The antibody in this design run covered a varied stretch of DUF6980 domain-containing protein, from Enterococcus. Its heavy chain lay across a short helix, the neighbouring loops and an acidic patch on a second helix, while its light chain reached the edge of a beta strand. All the structures and binding effects described here came from computation, and none was measured.

The target sequence: MTDKYCCIQFEKFVTNSKNEFINTNKLIYHDERFDEYGIIIHDGGQSYITITHCPWTGEKLPESKKDQWFDELEKLGFEDPISEYEEIPEEYKSAKWMKSKNK

The starting antibody Fv: VH: QVQLVQSGAEVKKPGSSVKVSCKASGGTFSNLAFSWVRQAPGQGLEWMGGIILVFNIINYAQKFQGRVTITADESTSTAYMELSSLRSEDTAVYYCARLYIGRKTYLLDVWGKGTTVTVSS VL: QSVLTQPPSVSAAPGQKVTISCSGSSSNIGSNKVSWYQQLPGTAPKLLIYDNNKRPSGIPDRFSGSKSGTSATLGITGLQTGDEADYYCGTHDPRRSLTLVFGGGTKLTVL

Residues are numbered sequentially along each chain. Binder residues are labelled heavy or light. Each mutant was built on the best design so far, called the template, and compared with it.

The first mutant, heavy S30G with heavy Y100P, was scored against the starting design, and its predicted binding was far worse. No reliable complex emerged. Heavy Ser30 had only grazed the target's Glu86, while heavy Tyr100 had rested against the target's Asp80. Proline removes that ring and constrains the backbone, so it may have distorted CDR-H3, though the glycine could also have contributed.

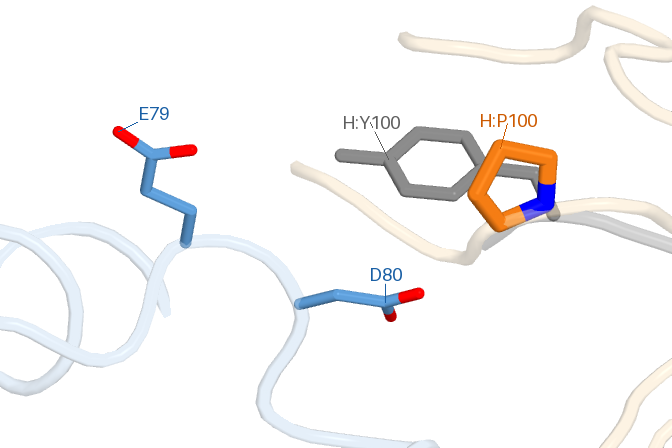
Heavy Y100P beside the target's Glu79 and Asp80, with the old side chain in gray, the new one in orange and target residues in blue, as in all the close-ups. Only one of the repeated predictions is pictured each time, with dashes for its possible hydrogen bonds; a bond that most other predictions lack is treated as absent in the text.

From what the model said, heavy F55Y with light R96I likely diminished binding severely. This mutant could not be placed with confidence either. Heavy Phe55, in CDR-H2, had nestled among the target's Arg33, Ile82 and Tyr85, where an added hydroxyl might not fit. Light Arg96, in CDR-L3, had leaned on the target's Ile41.

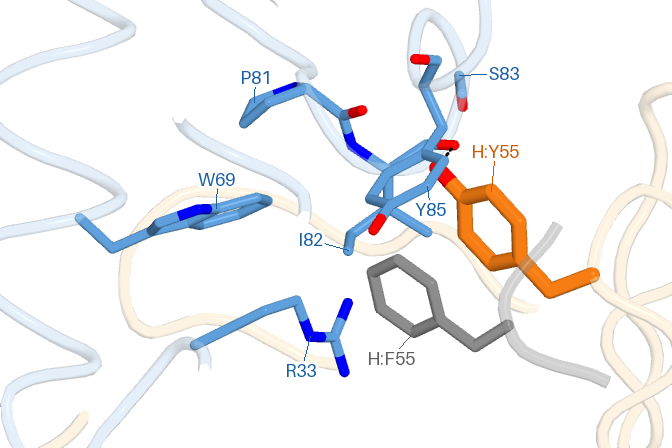
Heavy F55Y with the target's Arg33, Trp69, Pro81, Ile82, Ser83 and Tyr85.

With heavy N56D, heavy Y100F and light P94D, the modelled association seemed to improve, and this mutant became the template. Heavy Phe100 kept the contact with the target's Asp80, suggesting that the ring was enough without its hydroxyl. Heavy position 56 stayed peripheral. Light Asp94 made a backbone hydrogen bond to the target's Thr50, where proline had made no steady contact. Proline lacks a backbone NH, so replacing it may have helped CDR-L3 meet the strand.

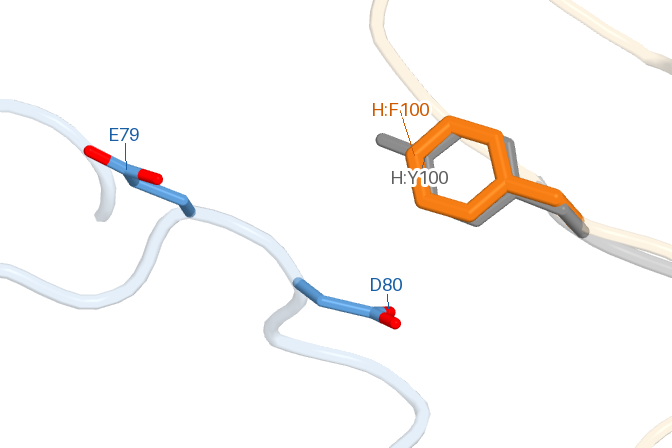
Heavy Y100F near the target's Glu79 and Asp80.

Versus that template, the mutant with heavy D56S and heavy I57L was predicted to be the stronger binder, and both changes were kept. Neither new residue did more than brush the target's Lys18 and Gln46, although heavy Ile57 had pressed against that lysine. The gains lay elsewhere: heavy Val54 and Ile101 closed in on the target's Ile82, and heavy Phe55 traded the target's Tyr85 for Phe34. The loops may have settled more snugly around this hydrophobic spot.

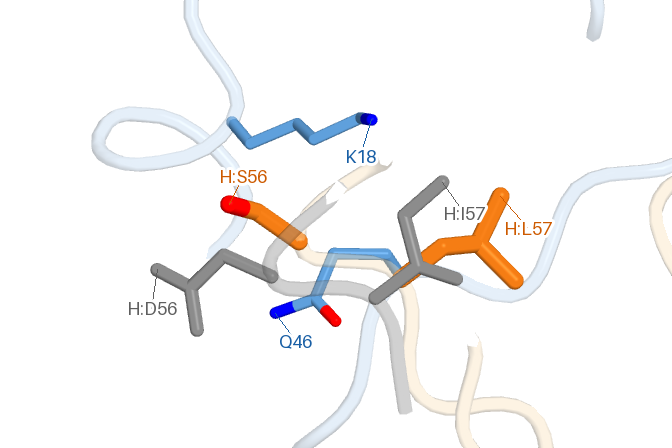
Heavy I57L and D56S beside the target's Lys18 and Gln46.

For heavy L57F, heavy R103N and light R96Q, the takeaway was that computed binding deteriorated sharply. Heavy Arg103, in CDR-H3, had lain along the target's Asp67, Phe70 and Asp71, forming a salt bridge with Asp71. The short, neutral asparagine reached only Asp67, a plausible reason for the drop. Heavy Phe57 found the target's Gln46 and Tyr48, but heavy Ile101 left the target's Ile82. Light position 96 remained loosely engaged.

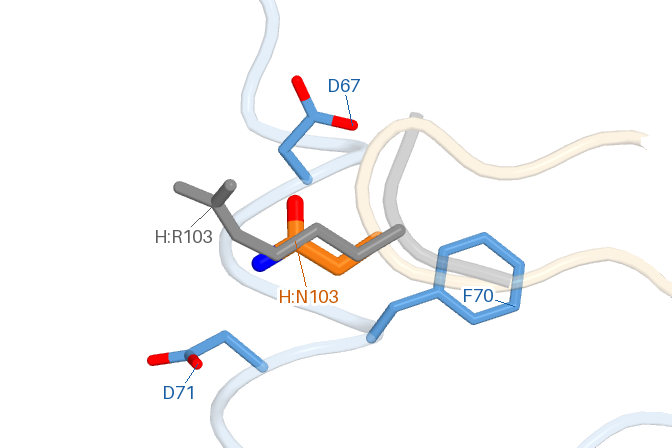
Heavy R103N with the target's Asp67, Phe70 and Asp71.

A mutant carrying heavy N31E, heavy R98T and light S97Y was scored next, and its modelled binding was judged far worse. It gave no trustworthy structure, so only the old contacts offered clues. Heavy Asn31, in CDR-H1, had hydrogen-bonded to the target's Ser83 backbone and Glu86, which a glutamate might repel. Heavy Arg98 had paired with the target's Asp80, and light Ser97 had hydrogen-bonded to the target's Tyr48.

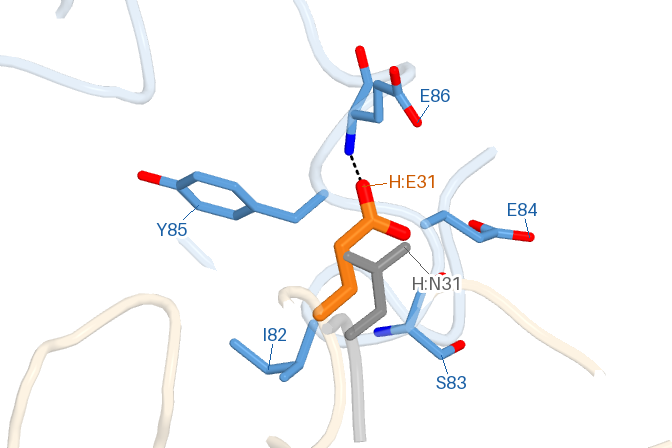
Heavy N31E beside the target's Ile82, Ser83, Glu84, Tyr85 and Glu86.

According to the model, heavy L57I with heavy I58T likely weakened binding. Heavy Thr58 preserved the backbone hydrogen bonds to the target's Gln46, and the restored heavy Ile57 sat against the target's Lys18 and Gln46. However, the earlier gains at the target's Ile82 and Phe34 vanished, and heavy Phe55 returned to the target's Tyr85. This reversal suggested that heavy position 57 influenced how its neighbours sat, though the threonine's share was unknown.

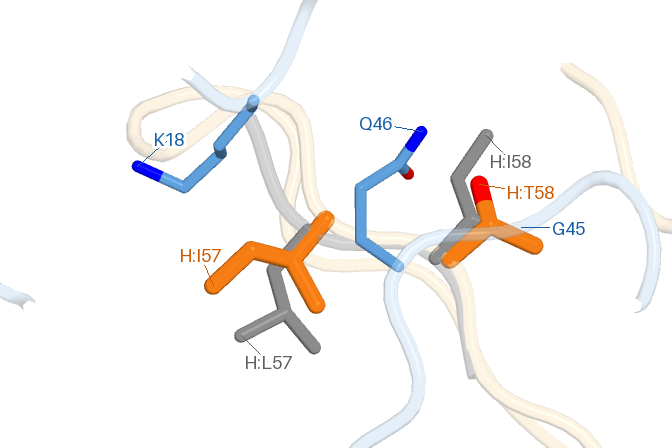
Heavy I58T and L57I near the target's Lys18, Gly45 and Gln46.

With heavy N59P and heavy R98K, the predicted association seemed to deteriorate badly. Proline could not supply the hydrogen bond from heavy Asn59 to the target's Ser47. Lysine kept the charge of heavy Arg98 but lost its salt bridge to the target's Asp80, perhaps for lack of reach. Light Arg96 gained a salt bridge to the target's Asp43, but the backbone bonds from light Asp94 and Arg95 to the target's Thr50 disappeared.

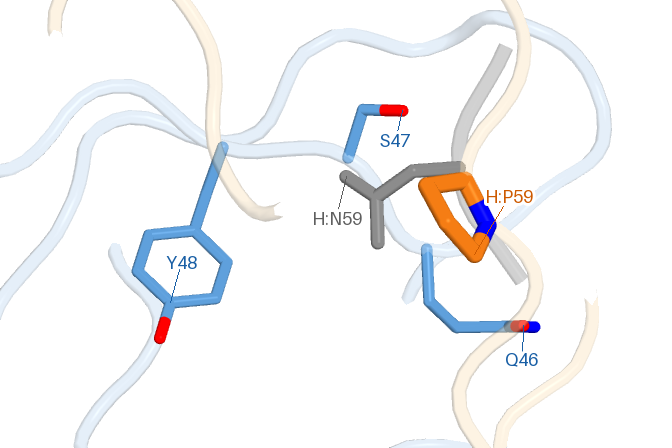
Heavy N59P with the target's Gln46, Ser47 and Tyr48.

Compared with the template, the mutant combining heavy S30R, heavy R103K and light R96Y was expected to bind more strongly, and it took over as the template. Heavy Arg30 formed a salt bridge with the target's Glu86, which serine had hardly reached. Heavy Lys103 retained the arginine's contacts, including the bridge to the target's Asp71. Light Tyr96 replaced several glancing contacts with firmer packing against the target's Ile49. The new charge pair and the aromatic contact were both plausible contributors.

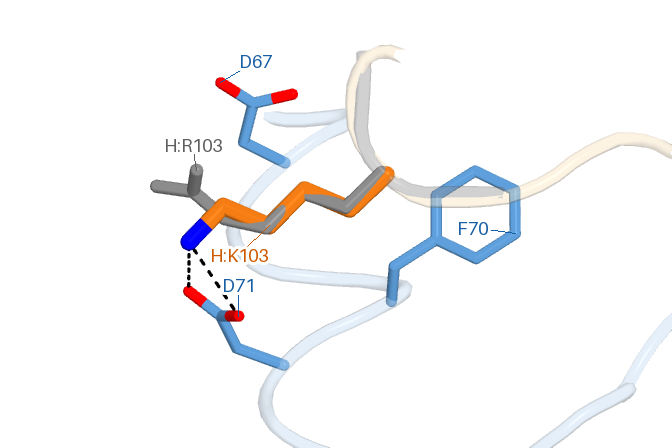
Heavy R103K alongside the target's Asp67, Phe70 and Asp71.

The prediction for heavy N31W, heavy R98N and light R95F was that binding fell steeply. Heavy Trp31 spread over the target's Ser83, Tyr85 and Glu86 but gave up the hydrogen bond to the Ser83 backbone. Heavy Asn98 lost hold of the target's Asp80, while light Phe95 still bonded to the target's Thr50 through its backbone. Broader contact apparently did not make up for the lost polar pairings.

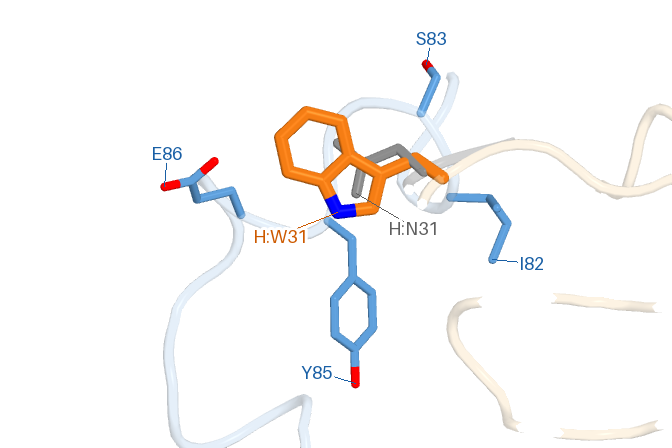
Heavy N31W with the target's Ile82, Ser83, Tyr85 and Glu86.

When heavy V54F, heavy F100M and light R95Y were scored against the template, computed binding came out far worse. The bulkier heavy Phe54 kept the target's Tyr85 but lost Ile82. Heavy Met100 only skimmed the target's Asp80, and the salt bridge from heavy Arg98 went too, hinting that the ring had helped organise that site. Light Tyr95 kept the backbone bond to the target's Thr50.

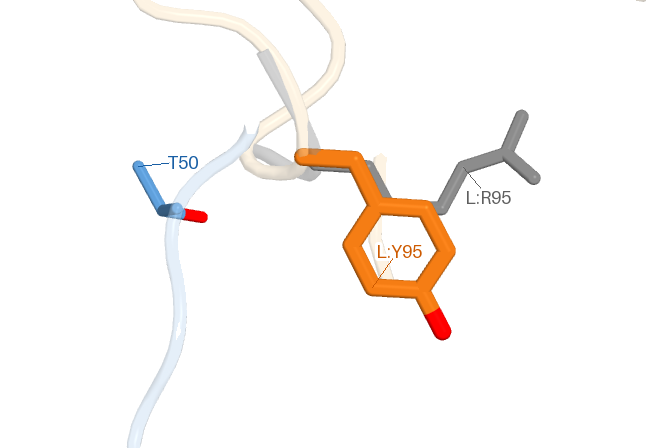
Light R95Y next to the target's Thr50.

The model indicated that heavy K104L, light R95T and light Y96G likely reduced binding greatly. Heavy Leu104 still touched the target's Asp67 but could not form the lysine's salt bridge. Light Thr95 and Gly96 lost their grip on the target's Thr50 and Ile49, and heavy Ile58 lost its bonds to the target's Gln46. Glycine's flexibility and missing side chain may have loosened CDR-L3.

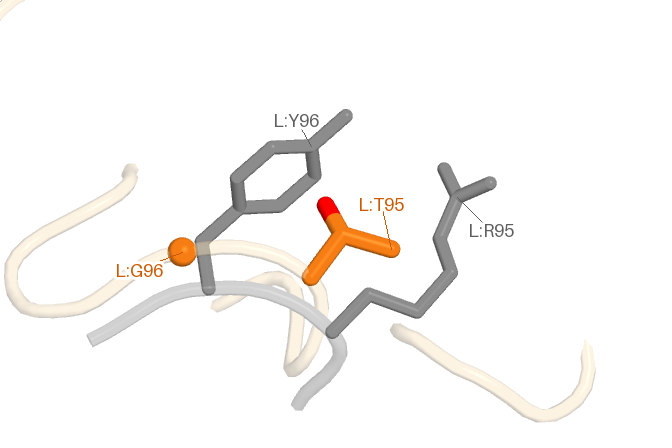
Light R95T and Y96G, with the old binder laid onto the new pose and no target residue close enough to be drawn.

With heavy N31F and light S97V, the modelled association appeared to weaken markedly. Like tryptophan, heavy Phe31 covered more surface but could not bond to the target's Ser83 backbone. Light Ser97 had held the backbone of the target's Tyr48 through both its own backbone and its hydroxyl, and valine touched Tyr48 without either bond. Heavy Tyr106 also lost its hydrogen bond to the target's Lys66.

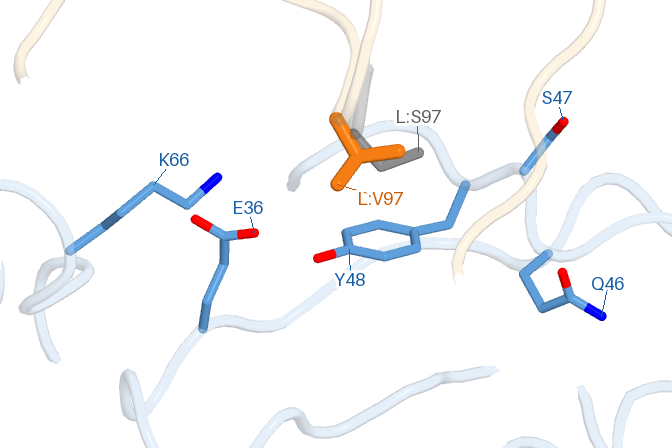
Light S97V among the target's Glu36, Gln46, Ser47, Tyr48 and Lys66.

Versus the template, the mutant with heavy I58T, heavy K104R and light S97T was predicted to be much the weaker binder. Heavy Arg104 kept the salt bridge to the target's Asp67, while heavy Thr58 shifted a backbone bond from the target's Gln46 to Ser47. Light Thr97 lost both hydrogen bonds to the target's Tyr48 despite having a hydroxyl. Its extra methyl may have crowded the strand edge.

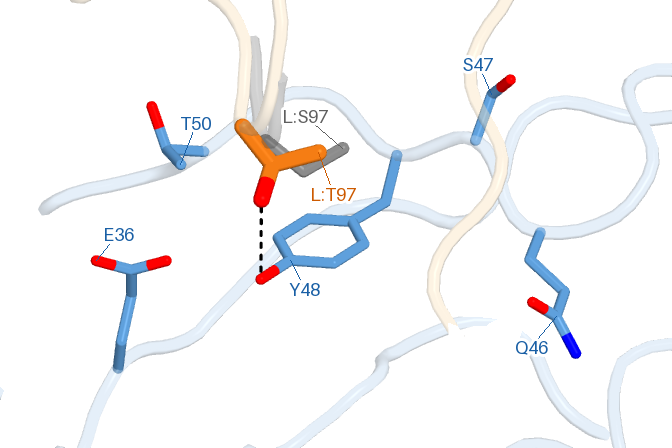
Light S97T with the target's Glu36, Gln46, Ser47, Tyr48 and Thr50.

For light Y96L with light S97F, the upshot was a large drop in expected binding. Light Leu96 still met the target's Ile49, but light Phe97 lay against the target's Ser47 and Tyr48 without serine's hydrogen bonds. The backbone bonds of heavy Ile58 slipped from the target's Gln46 to Ser47, suggesting that the added bulk displaced this part of the interface.

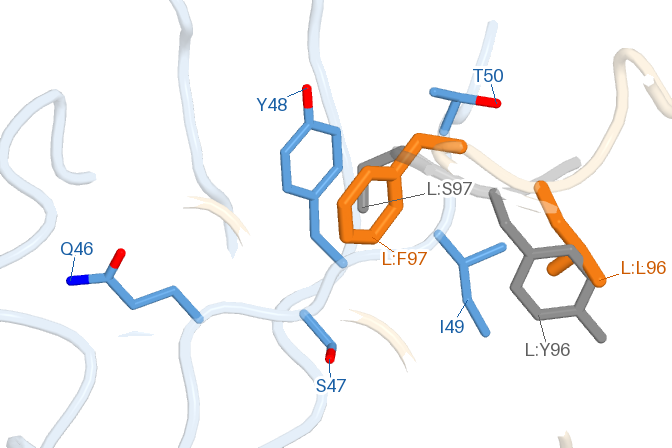
Light S97F and Y96L along the target's Gln46, Ser47, Tyr48, Ile49 and Thr50.

Heavy R30N, N31W and N59S were scored together, and predicted binding was judged worse. Heavy Asn30 lost the salt bridge to the target's Glu86, and heavy Trp31 again exchanged a hydrogen bond for wider contact. Heavy Ser59 still bonded to the target's Ser47, though heavy Tyr60 no longer did. The decline was smaller than with the earlier tryptophan mutant, possibly because heavy Arg98 remained.

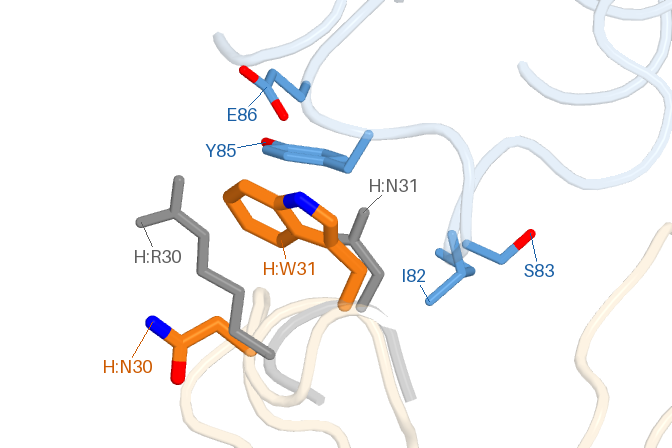
Heavy N31W and R30N beside the target's Ile82, Ser83, Tyr85 and Glu86.

By the model's account, heavy N59L, light R95S and light S97M likely diminished binding by a wide margin. Heavy Leu59 lost the hydrogen bond to the target's Ser47 backbone. Light Ser95 and Met97 kept their backbone pairing with the target's Thr50 and Tyr48, but methionine could not replace the bond from serine's hydroxyl. Backbone pairing alone seemed insufficient here.

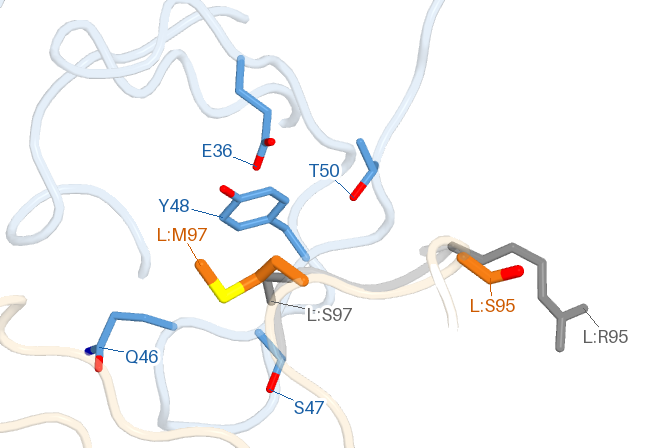
Light S97M and R95S with the target's Glu36, Gln46, Ser47, Tyr48 and Thr50.

With heavy L57N, heavy K103G and light Y96N, the computed association seemed to deteriorate drastically, and no dependable binding arrangement was found. Heavy Leu57 had been peripheral, but glycine removed the side chain that bridged to the target's Asp71, and asparagine replaced the ring that had met the target's Ile49. Any of the three changes could have contributed.

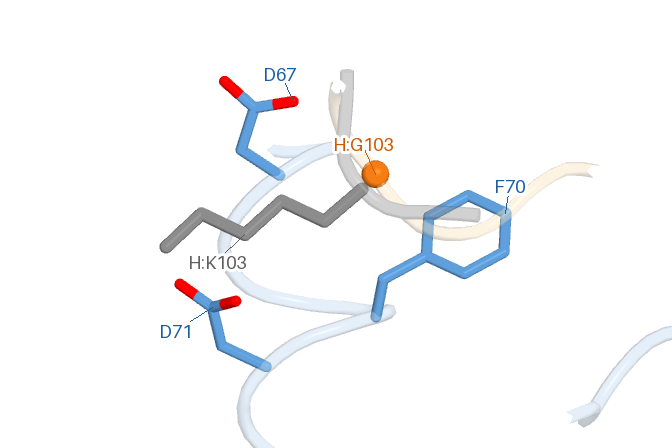
Heavy K103G near the target's Asp67, Phe70 and Asp71.

The best design overall was the template completed by heavy S30R, heavy R103K and light R96Y. It also carried heavy N56S, I57L and Y100F and light P94D. It was predicted to bind far better than the starting antibody, with a confidently modelled interface.

Its sequences: VH: QVQLVQSGAEVKKPGSSVKVSCKASGGTFRNLAFSWVRQAPGQGLEWMGGIILVFSLINYAQKFQGRVTITADESTSTAYMELSSLRSEDTAVYYCARLFIGKKTYLLDVWGKGTTVTVSS VL: QSVLTQPPSVSAAPGQKVTISCSGSSSNIGSNKVSWYQQLPGTAPKLLIYDNNKRPSGIPDRFSGSKSGTSATLGITGLQTGDEADYYCGTHDDRYSLTLVFGGGTKLTVL

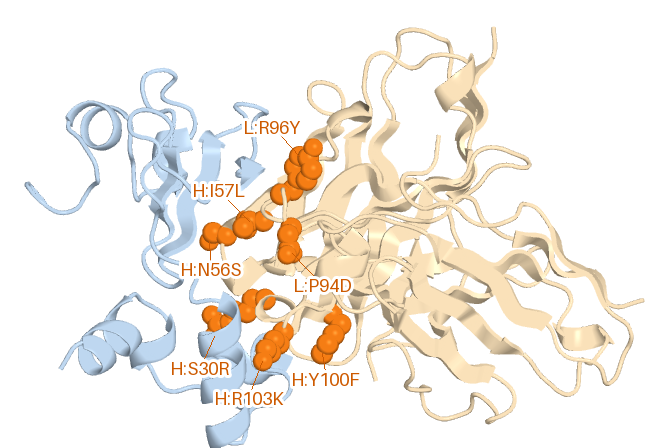
The whole final complex, with the target in pale blue, the binder in pale orange and the side chains that differ from the start as orange spheres.

Since every mutant carried several changes, the preferences at individual positions remained inferences. The predictions favored long, positive side chains facing the target's acids: arginine at heavy 30 for Glu86, arginine at heavy 98 for Asp80, and lysine at heavy 103 and 104 for Asp71 and Asp67. They also favored heavy Val54, Phe55 and Ile101 around the target's Ile82, leucine at heavy 57, and aromatic rings at heavy 100 and light 96 against the target's Asp80 and Ile49.

Where the target exposed its backbone, the predictions favored small polar partners: heavy Asn31 for Ser83, heavy Asn59 for Ser47 and, most consistently, light Ser97 for Tyr48. Backbone bonds from heavy 58 to the target's Gln46, and from light 94 and 95 to its Thr50, completed that edge. The changes to avoid, on these predictions, were bulky or hydrophobic replacements for the small polar residues, loss of the positive charges, and new prolines or glycines in the contacting loops.